The starting design is a helical minibinder of 67 residues that lays its first and third helices against a DUF7673 domain-containing protein from Comamonadaceae. All structures and binding outcomes here are computed, not measured.

Target: MTSITHRQASATDPLRALVQFFILATCQDHGGARVAARLLLGLYNGTRFPFDLNDLRGLDAENLQLALTLLQFDARPQMEVHQWLNQMYGRTDFGMRFEHMAHAWKLKGRCKKEHLDPVPRLRWDGDAEGSQA

Starting binder: NEELERFKYYIDFLELAAEKHDSETARKLKRAIQEFRKSGLNSEEAFERFEKALDDFFKEIFKNARQ

Computed backbone of the complex, before any changes:
Amino acid sequence: MTSITHRQASATDPLRALVQFFILATCQDHGGARVAARLLLGLYNGTRFPFDLNDLRGLDAENLQLALTLLQFDARPQMEVHQWLNQMYGRTDFGMRFEHMAHAWKLKGRCKKEHLDPVPRLRWDGDAEGSQA
Amino acid sequence: NEELERFKYYIDFLELAAEKHDSETARKLKRAIQEFRKSGLNSEEAFERFEKALDDFFKEIFKNARQ
Repeated sequence: MTSITHRQASATDPLRALVQFFILATCQDHGGARVAARLLLGLYNGTRFPFDLNDLRGLDAENLQLALTLLQFDARPQMEVHQWLNQMYGRTDFGMRFEHMAHAWKLKGRCKKEHLDPVPRLRWDGDAEGSQA
Repeated sequence: NEELERFKYYIDFLELAAEKHDSETARKLKRAIQEFRKSGLNSEEAFERFEKALDDFFKEIFKNARQ
């Protein structure tokens, strides 16, 4: 059990890193999850959501490797991080899911509730009363 | 145990992605996930097959988009 999760963390595939960081940023509530959310939003829109590189110091070794993989991957992007997720899941709403993530973490960018379109609930999203616009 | 719950979420999230693709790599990933779950997420052999299938799946998605 523990050893299996360590093997997963050593993977360097950028799409795996993207999925893992998205899950961490949206399903966990700790400092590493906050850093993952800030990094993803910085990749998504660095002007609205600038990322402080010193935040990388708050990641454990597993999550730091994922972050470095994502940075290398997005340095010469064929498509944006939310577009990769759209393609993987056959959807068009991951940009808005990133806006919801920014709102949930209360990040500096301008992401007020009036800027949020509703998104359909997916199996892992759970029921969040009053959180959808 | 939170690590385990995150890992289960990750597996579910990957299966949802595989369901959206009609390719042999997606079908192999789905089967590998099912076998891995059947082992109780505790078989080294099932995990290695899952990892291989996942690598192949993401490589194909990446290849198709890079063109």

On helix 1, binder F13 sits among target V19, F22, I23, Y89, F94 and W124. On helix 3, binder F58, I61 and F62 gather around target L15, while binder E51 forms a salt bridge with target R16. This design is the first reference, and each variant is built on the reference and compared with it.

Problem: Does the Y10L/F13E/F47K variant bind more tightly than the reference?

Solution: No, it is predicted to bind less tightly. It has no reliable pose, but one plausible cause is F13E, which puts a carboxylate where a ring lay among the target's nonpolar side chains.

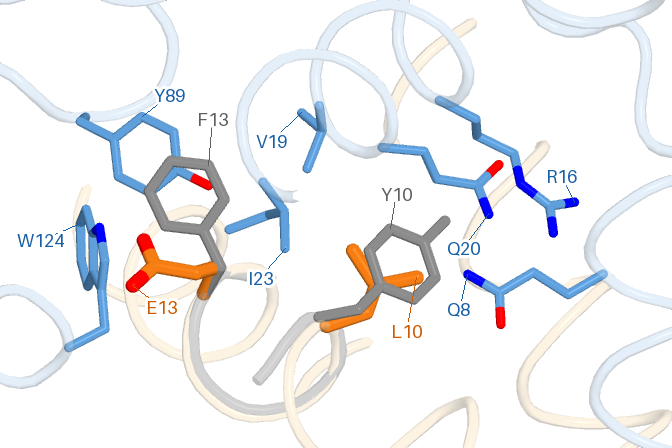
F13E and Y10L laid onto the reference pose near target V19, I23 and Y89, with old side chains gray, new ones orange and target residues blue. These views use one predicted model apiece and draw its polar contacts as dashes; a bond that most other predictions lack is treated as absent in the text.

Problem: Could F7S/A17F/N42I weaken the interaction?

Solution: Yes, weaker binding is predicted. Binder F7 gives up the ring that rested on target I4 and T5, and a bulky residue 17 may crowd target Y89. The new contacts are too uncertain to read.

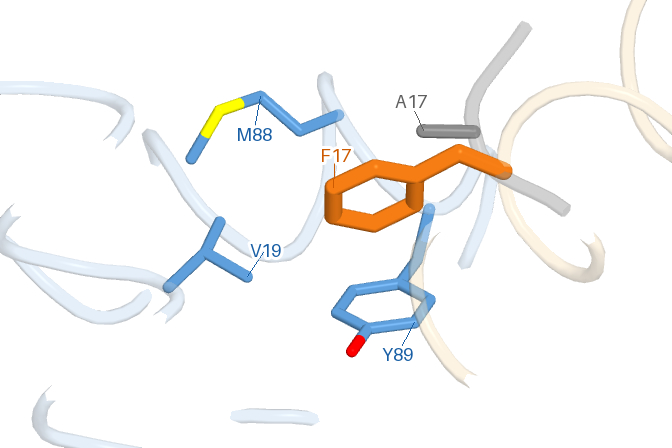
A17F beside target V19, M88 and Y89.

Problem: What happens to binding in the Y10V/L54F/F58L variant?

Solution: It is expected to stay put, so the reference stands. Binder L58 keeps target L15 and M88 but loses D13, R16 and V19, while binder V10 drops a hydrogen bond to target R16 and picks up I23. The larger binder F54, still against target R16, may compensate.

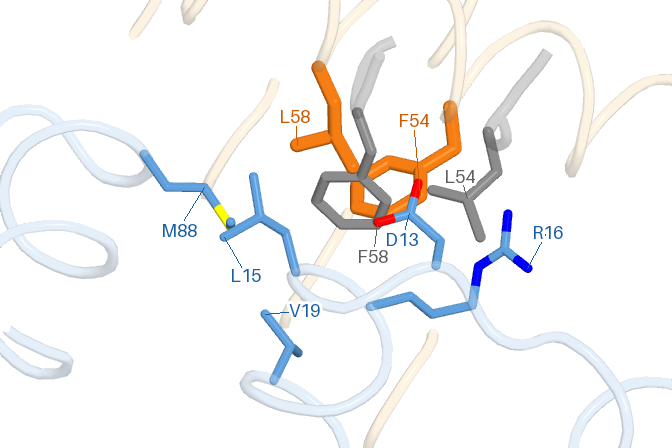
F58L and L54F near target L15, R16 and M88.

Problem: Should Y9I/H21Q go into the affinity-maturation round?

Solution: Yes; it boosts predicted binding and becomes the reference. Binder I9 keeps target C27 and W124 and adds I23. Binder Q21 hydrogen-bonds to the backbone of target Q87 and M88, where histidine reached only M88. Either the branched hydrophobe or the flexible amide could be responsible.

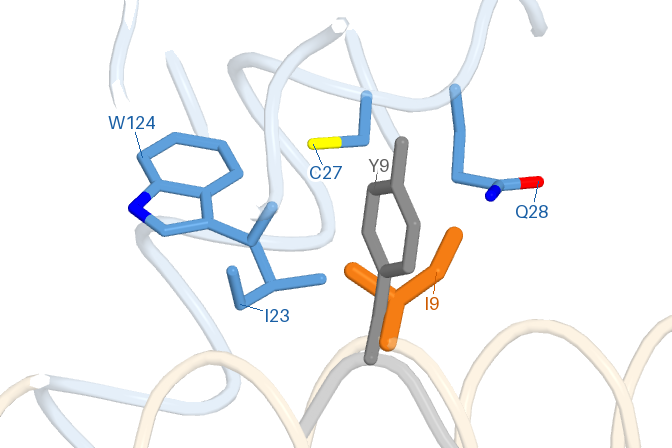
Y9I among target I23, C27 and W124.

Problem: Does A17K/E51Q bind more tightly than the reference?

Solution: No, far less tightly in the prediction, with no dependable pose. Lysine may be too long for the place alanine held against target Y89, and neutral glutamine cannot keep the salt bridge to target R16.

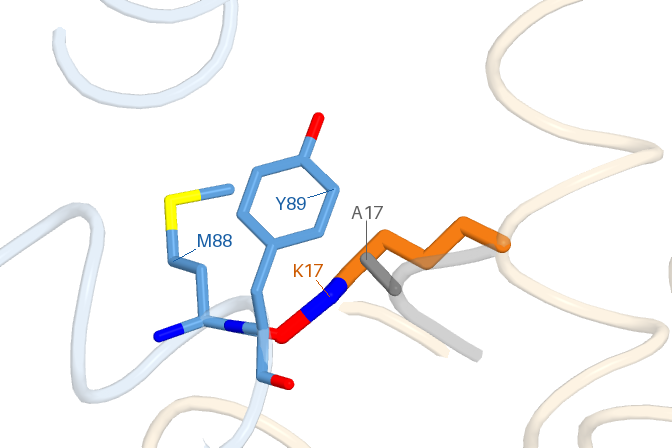
A17K next to target M88 and Y89.

Problem: Could E2D/L41A/I61N weaken the interaction?

Solution: Yes, a large loss is predicted. Binder E2 and L41 only grazed the target, whereas I61 lay against target L15 and M88. A polar amide on that greasy patch is the natural suspect, though the variant cannot be placed reliably.

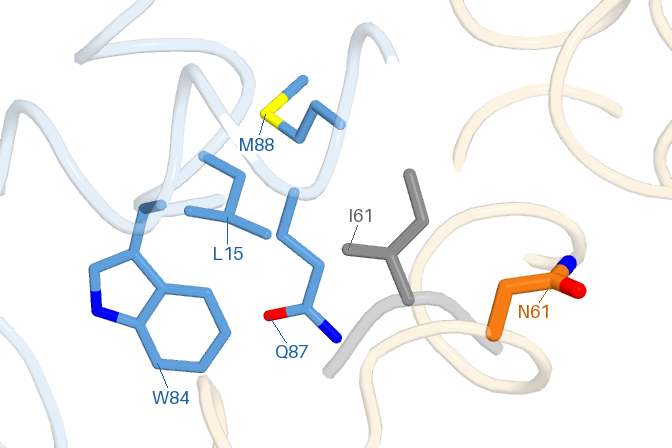
I61N near target L15, W84 and M88.

Problem: What happens to binding with L14I/F58Y/I61E?

Solution: It is expected to fall sharply, and no clear pose emerges. Binder F58 and I61 both touched target L15 and M88, so adding a hydroxyl and a charge probably makes that surface costly to bury.

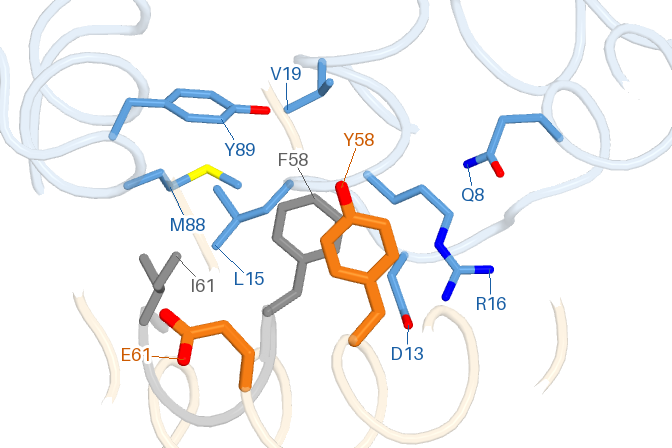
F58Y and I61E around target L15, R16 and M88.

Problem: Should R6M/Y10L/F62M be carried into affinity maturation?

Solution: Yes; modelled binding improves, making this the reference. Binder M6 settles onto target I23, L24 and Q28, which arginine only brushed. Binder L10 trades target Q8 and V19 for I23, and binder M62 adds target L15 to F73 and W84. The added nonpolar packing seems to outweigh lost salt bridges from binder E44 and E48 to target R7.

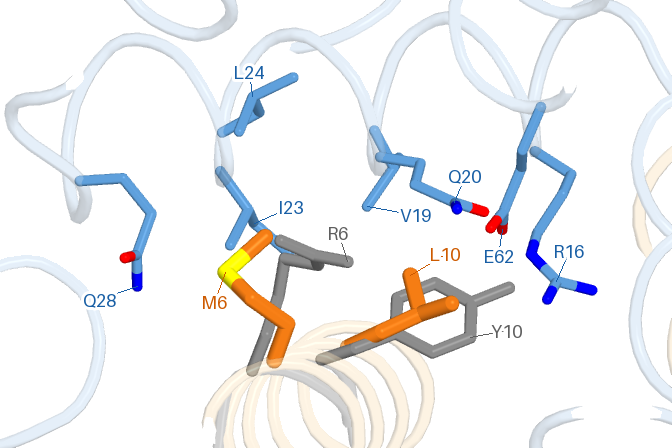
Y10L and R6M by target Q20, I23, L24 and Q28.

Problem: Does M6I/F58D/I61S hold the target more tightly than the reference does?

Solution: No, its computed binding is far weaker and its placement uncertain. Small polar residues replace the binder's cover over target L15 and M88, and the new aspartate may also repel target D13.

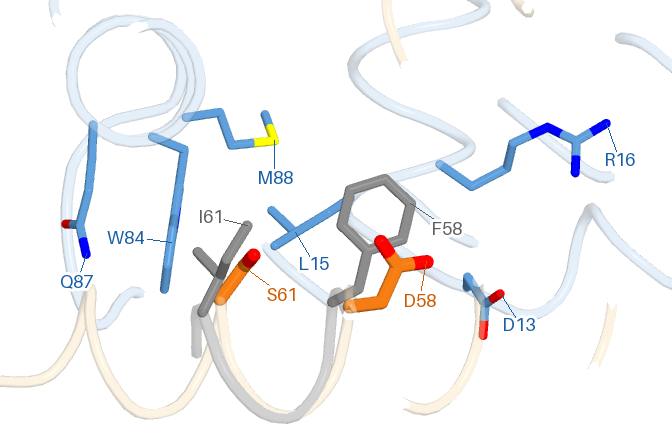
F58D and I61S laid onto the reference pose near target D13, L15 and M88.

Problem: Could Q21M/F58E weaken the interaction?

Solution: Yes, it is predicted to weaken it greatly. There is no trustworthy pose, but methionine cannot reproduce glutamine's hydrogen bonds to the target backbone, and glutamate seems ill suited to target L15 and M88.

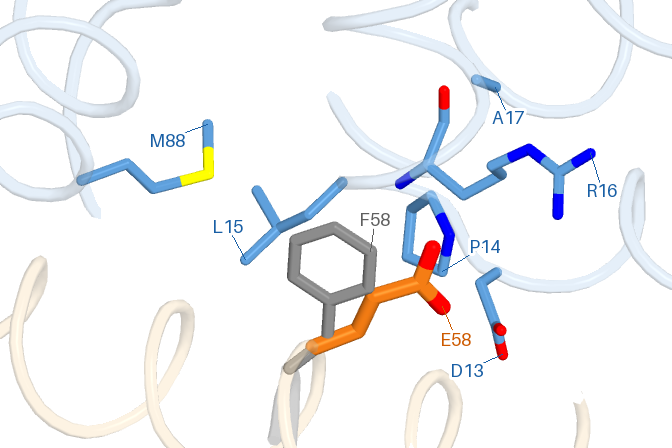
F58E laid onto the reference pose beside target D13, L15, R16 and M88.

Problem: What happens to binding in the L14M/E51D variant?

Solution: Predicted binding goes up, and this becomes the reference. The longer binder M14 rests on target V19, which leucine hardly reached. Binder D51 keeps the salt bridge to target R16 while giving up R7. Binder F58 also gains target V19, so closer packing there may explain the improvement.

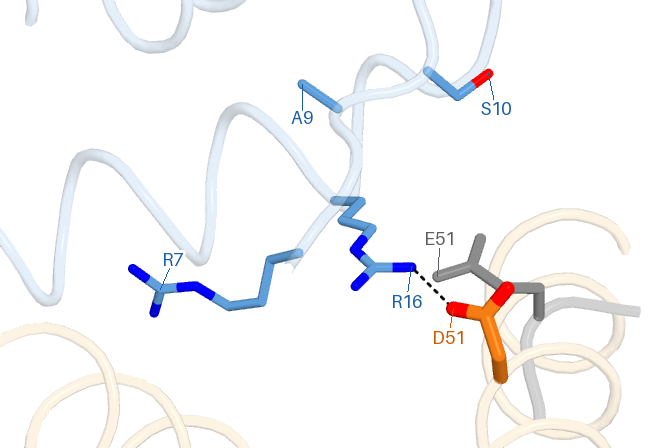
E51D near target R7 and R16.

Problem: Should E2Y/M6W go into the affinity-maturation round?

Solution: No; it badly undermines predicted binding. Binder Y2 hydrogen-bonds to target D29 instead of H30, and binder W6 keeps target I23 and L24 while adding Q20. Both positions lose target Q28, but these shifts do not readily explain so large a drop.

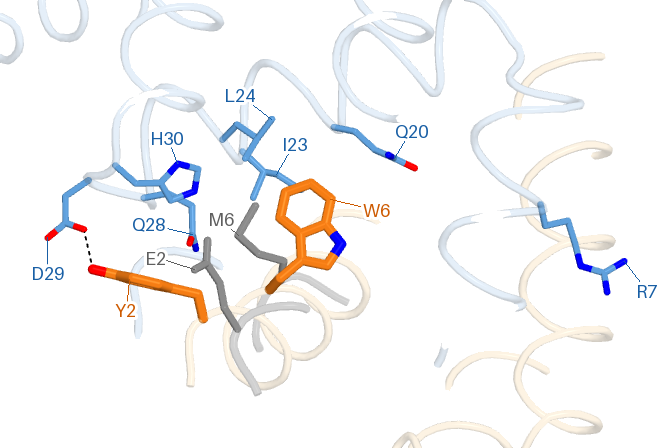
M6W and E2Y near target I23, Q28, D29 and H30.

Problem: Does L16A/A17I bind more tightly than the reference?

Solution: No, it is modelled as binding much less tightly. Binder A16 no longer reaches target L122. Binder I17 adds target M88, yet binder F13 loses its packing and backbone hydrogen bond with target Y89. Extra bulk at 17 may wedge the helix away, although neither mutation is tested alone.

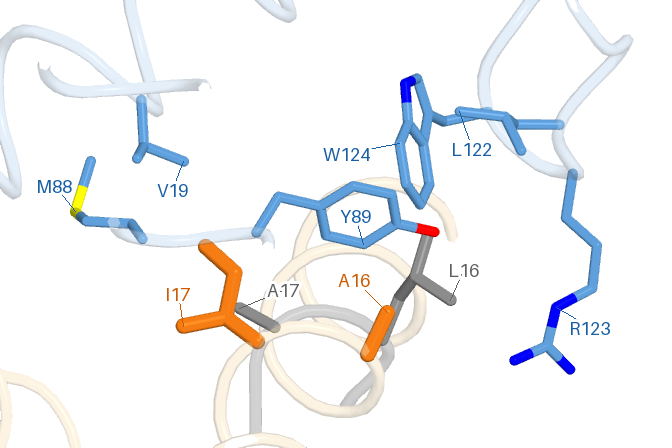
L16A and A17I beside target M88, Y89, L122 and W124.

Problem: Could E5R/F7L/K20Y weaken the interaction?

Solution: Unlikely; it is predicted to strengthen it, and the variant becomes the reference. Binder R5 hydrogen-bonds to the backbone of target C27, where glutamate made no lasting contact. Binder Y20 spreads its ring over target Y89 and G90. These gains appear to outweigh binder L7 letting go of target R7.

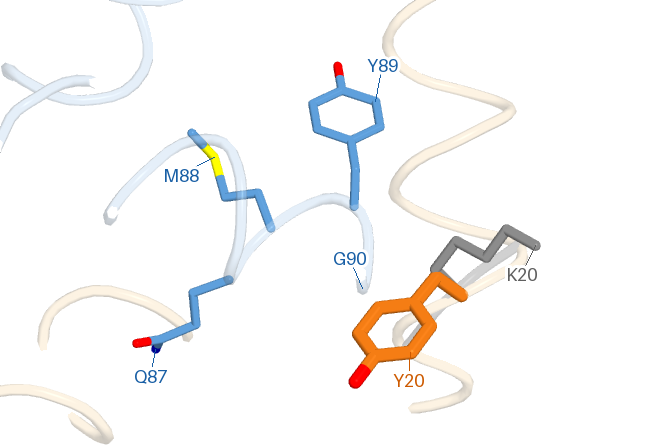
K20Y alongside target Y89 and G90.

Problem: What happens to binding with D51L/F58E?

Solution: It is expected to drop steeply, leaving the pose unresolved. Leucine cannot form the salt bridge to target R16, and glutamate probably pays heavily to shed water beside target L15, V19 and M88.

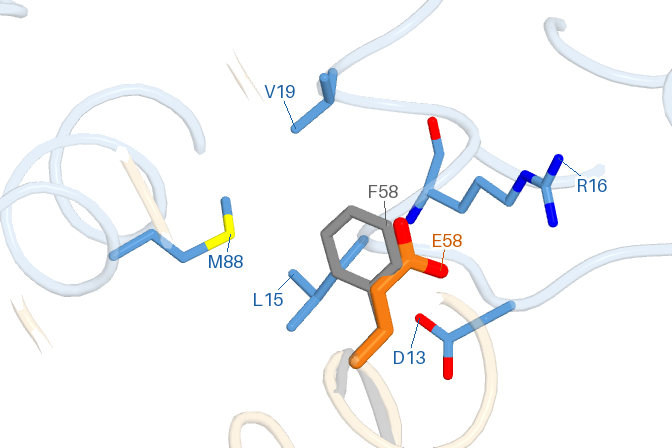
F58E laid onto the reference pose among target L15, R16, V19 and M88.

Problem: Should F13E/M14R/Y20P be taken into affinity maturation?

Solution: No; computed binding is far worse, with no reliable pose. Charges replace the binder's nonpolar contacts with target V19, and proline removes the ring on target Y89 and may distort helix 1. Any of these could do the damage.

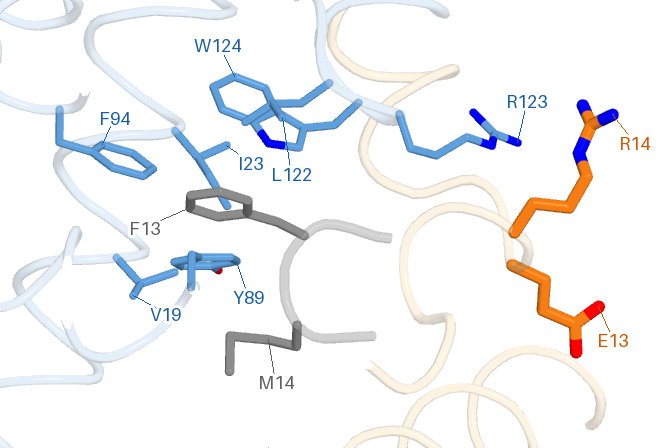
F13E and M14R laid onto the reference pose near target V19, Y89, F94 and W124.

Problem: Does E3K/M6A/F58L bind more tightly than the reference?

Solution: No, much weaker binding is predicted. Binder K3 swaps target T5 for a salt bridge with target E62, binder A6 loses target I23 and C27, and binder L58 touches only target T12 and L15. F58L was tolerated alongside Y10V/L54F, so its cost may depend on its neighbors, or the other mutations may dominate.

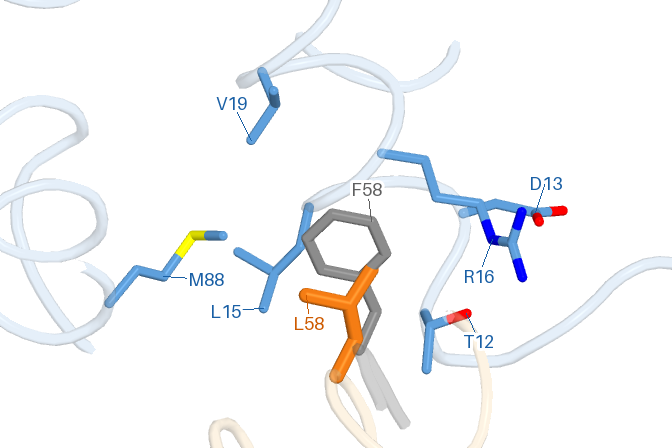
F58L near target T12, L15, V19 and M88.

Problem: Could L16V/F58K weaken the interaction?

Solution: Yes, a severe loss is predicted. The new contacts are unclear, but lysine would bring a positive charge onto a largely nonpolar patch beside target R16, and valine may fall short of target L122.

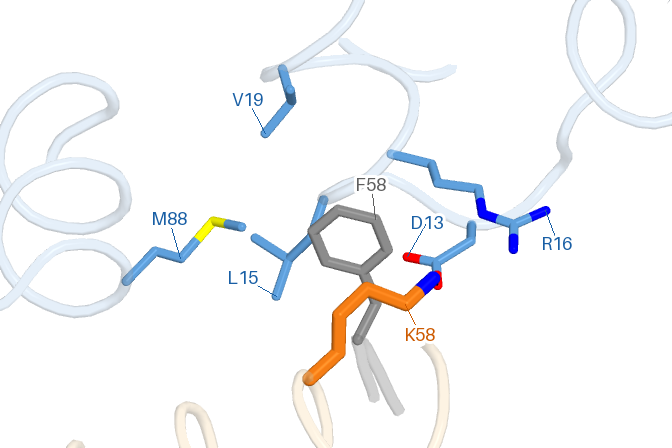
F58K among target D13, L15, R16 and M88.

The best design is the reference reached with E5R/F7L/K20Y, which also carries Y9I/H21Q, R6M/Y10L/F62M and L14M/E51D. Its pose is modelled with confidence, and it is predicted to bind far better than the start.

Final binder: NEELRMLKILIDFMELAAEYQDSETARKLKRAIQEFRKSGLNSEEAFERFDKALDDFFKEIMKNARQ

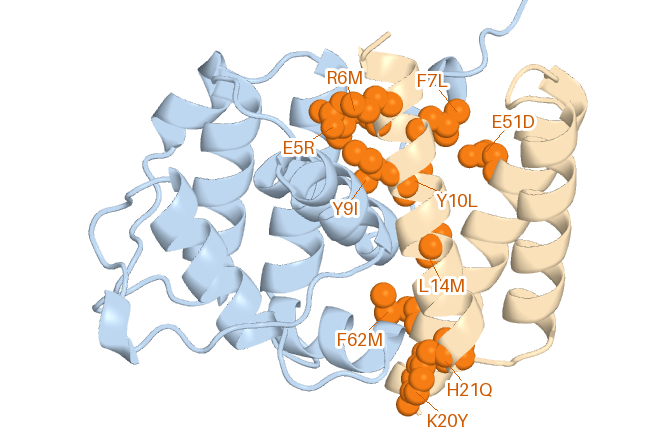
The final complex, with the target pale blue, the binder pale orange and side chains that differ from the start as orange spheres.

The predictions favor a binder that covers this target's nonpolar surface closely, though mutations always came in groups and individual roles are inferred. On helix 1, that means F13 in the target's aromatic pocket, medium-sized hydrophobes at binder 6, 9, 10 and 14 along target V19, I23 and C27, and leucine at 16 with a small alanine at 17 against target Y89. On helix 3, it means binder F58, I61 and M62 over the patch formed by target L15, W84 and M88.

Around that core, the predictions favor an acid at binder 51 to pair with target R16, hydrogen-bond donors at binder 5 and 21 to reach the target backbone, and tyrosine at binder 20. They argue against charge at binder 13, charged or polar residues at 58 and 61, bulk at 17, and giving up the methionine at 6 or the acid at 51.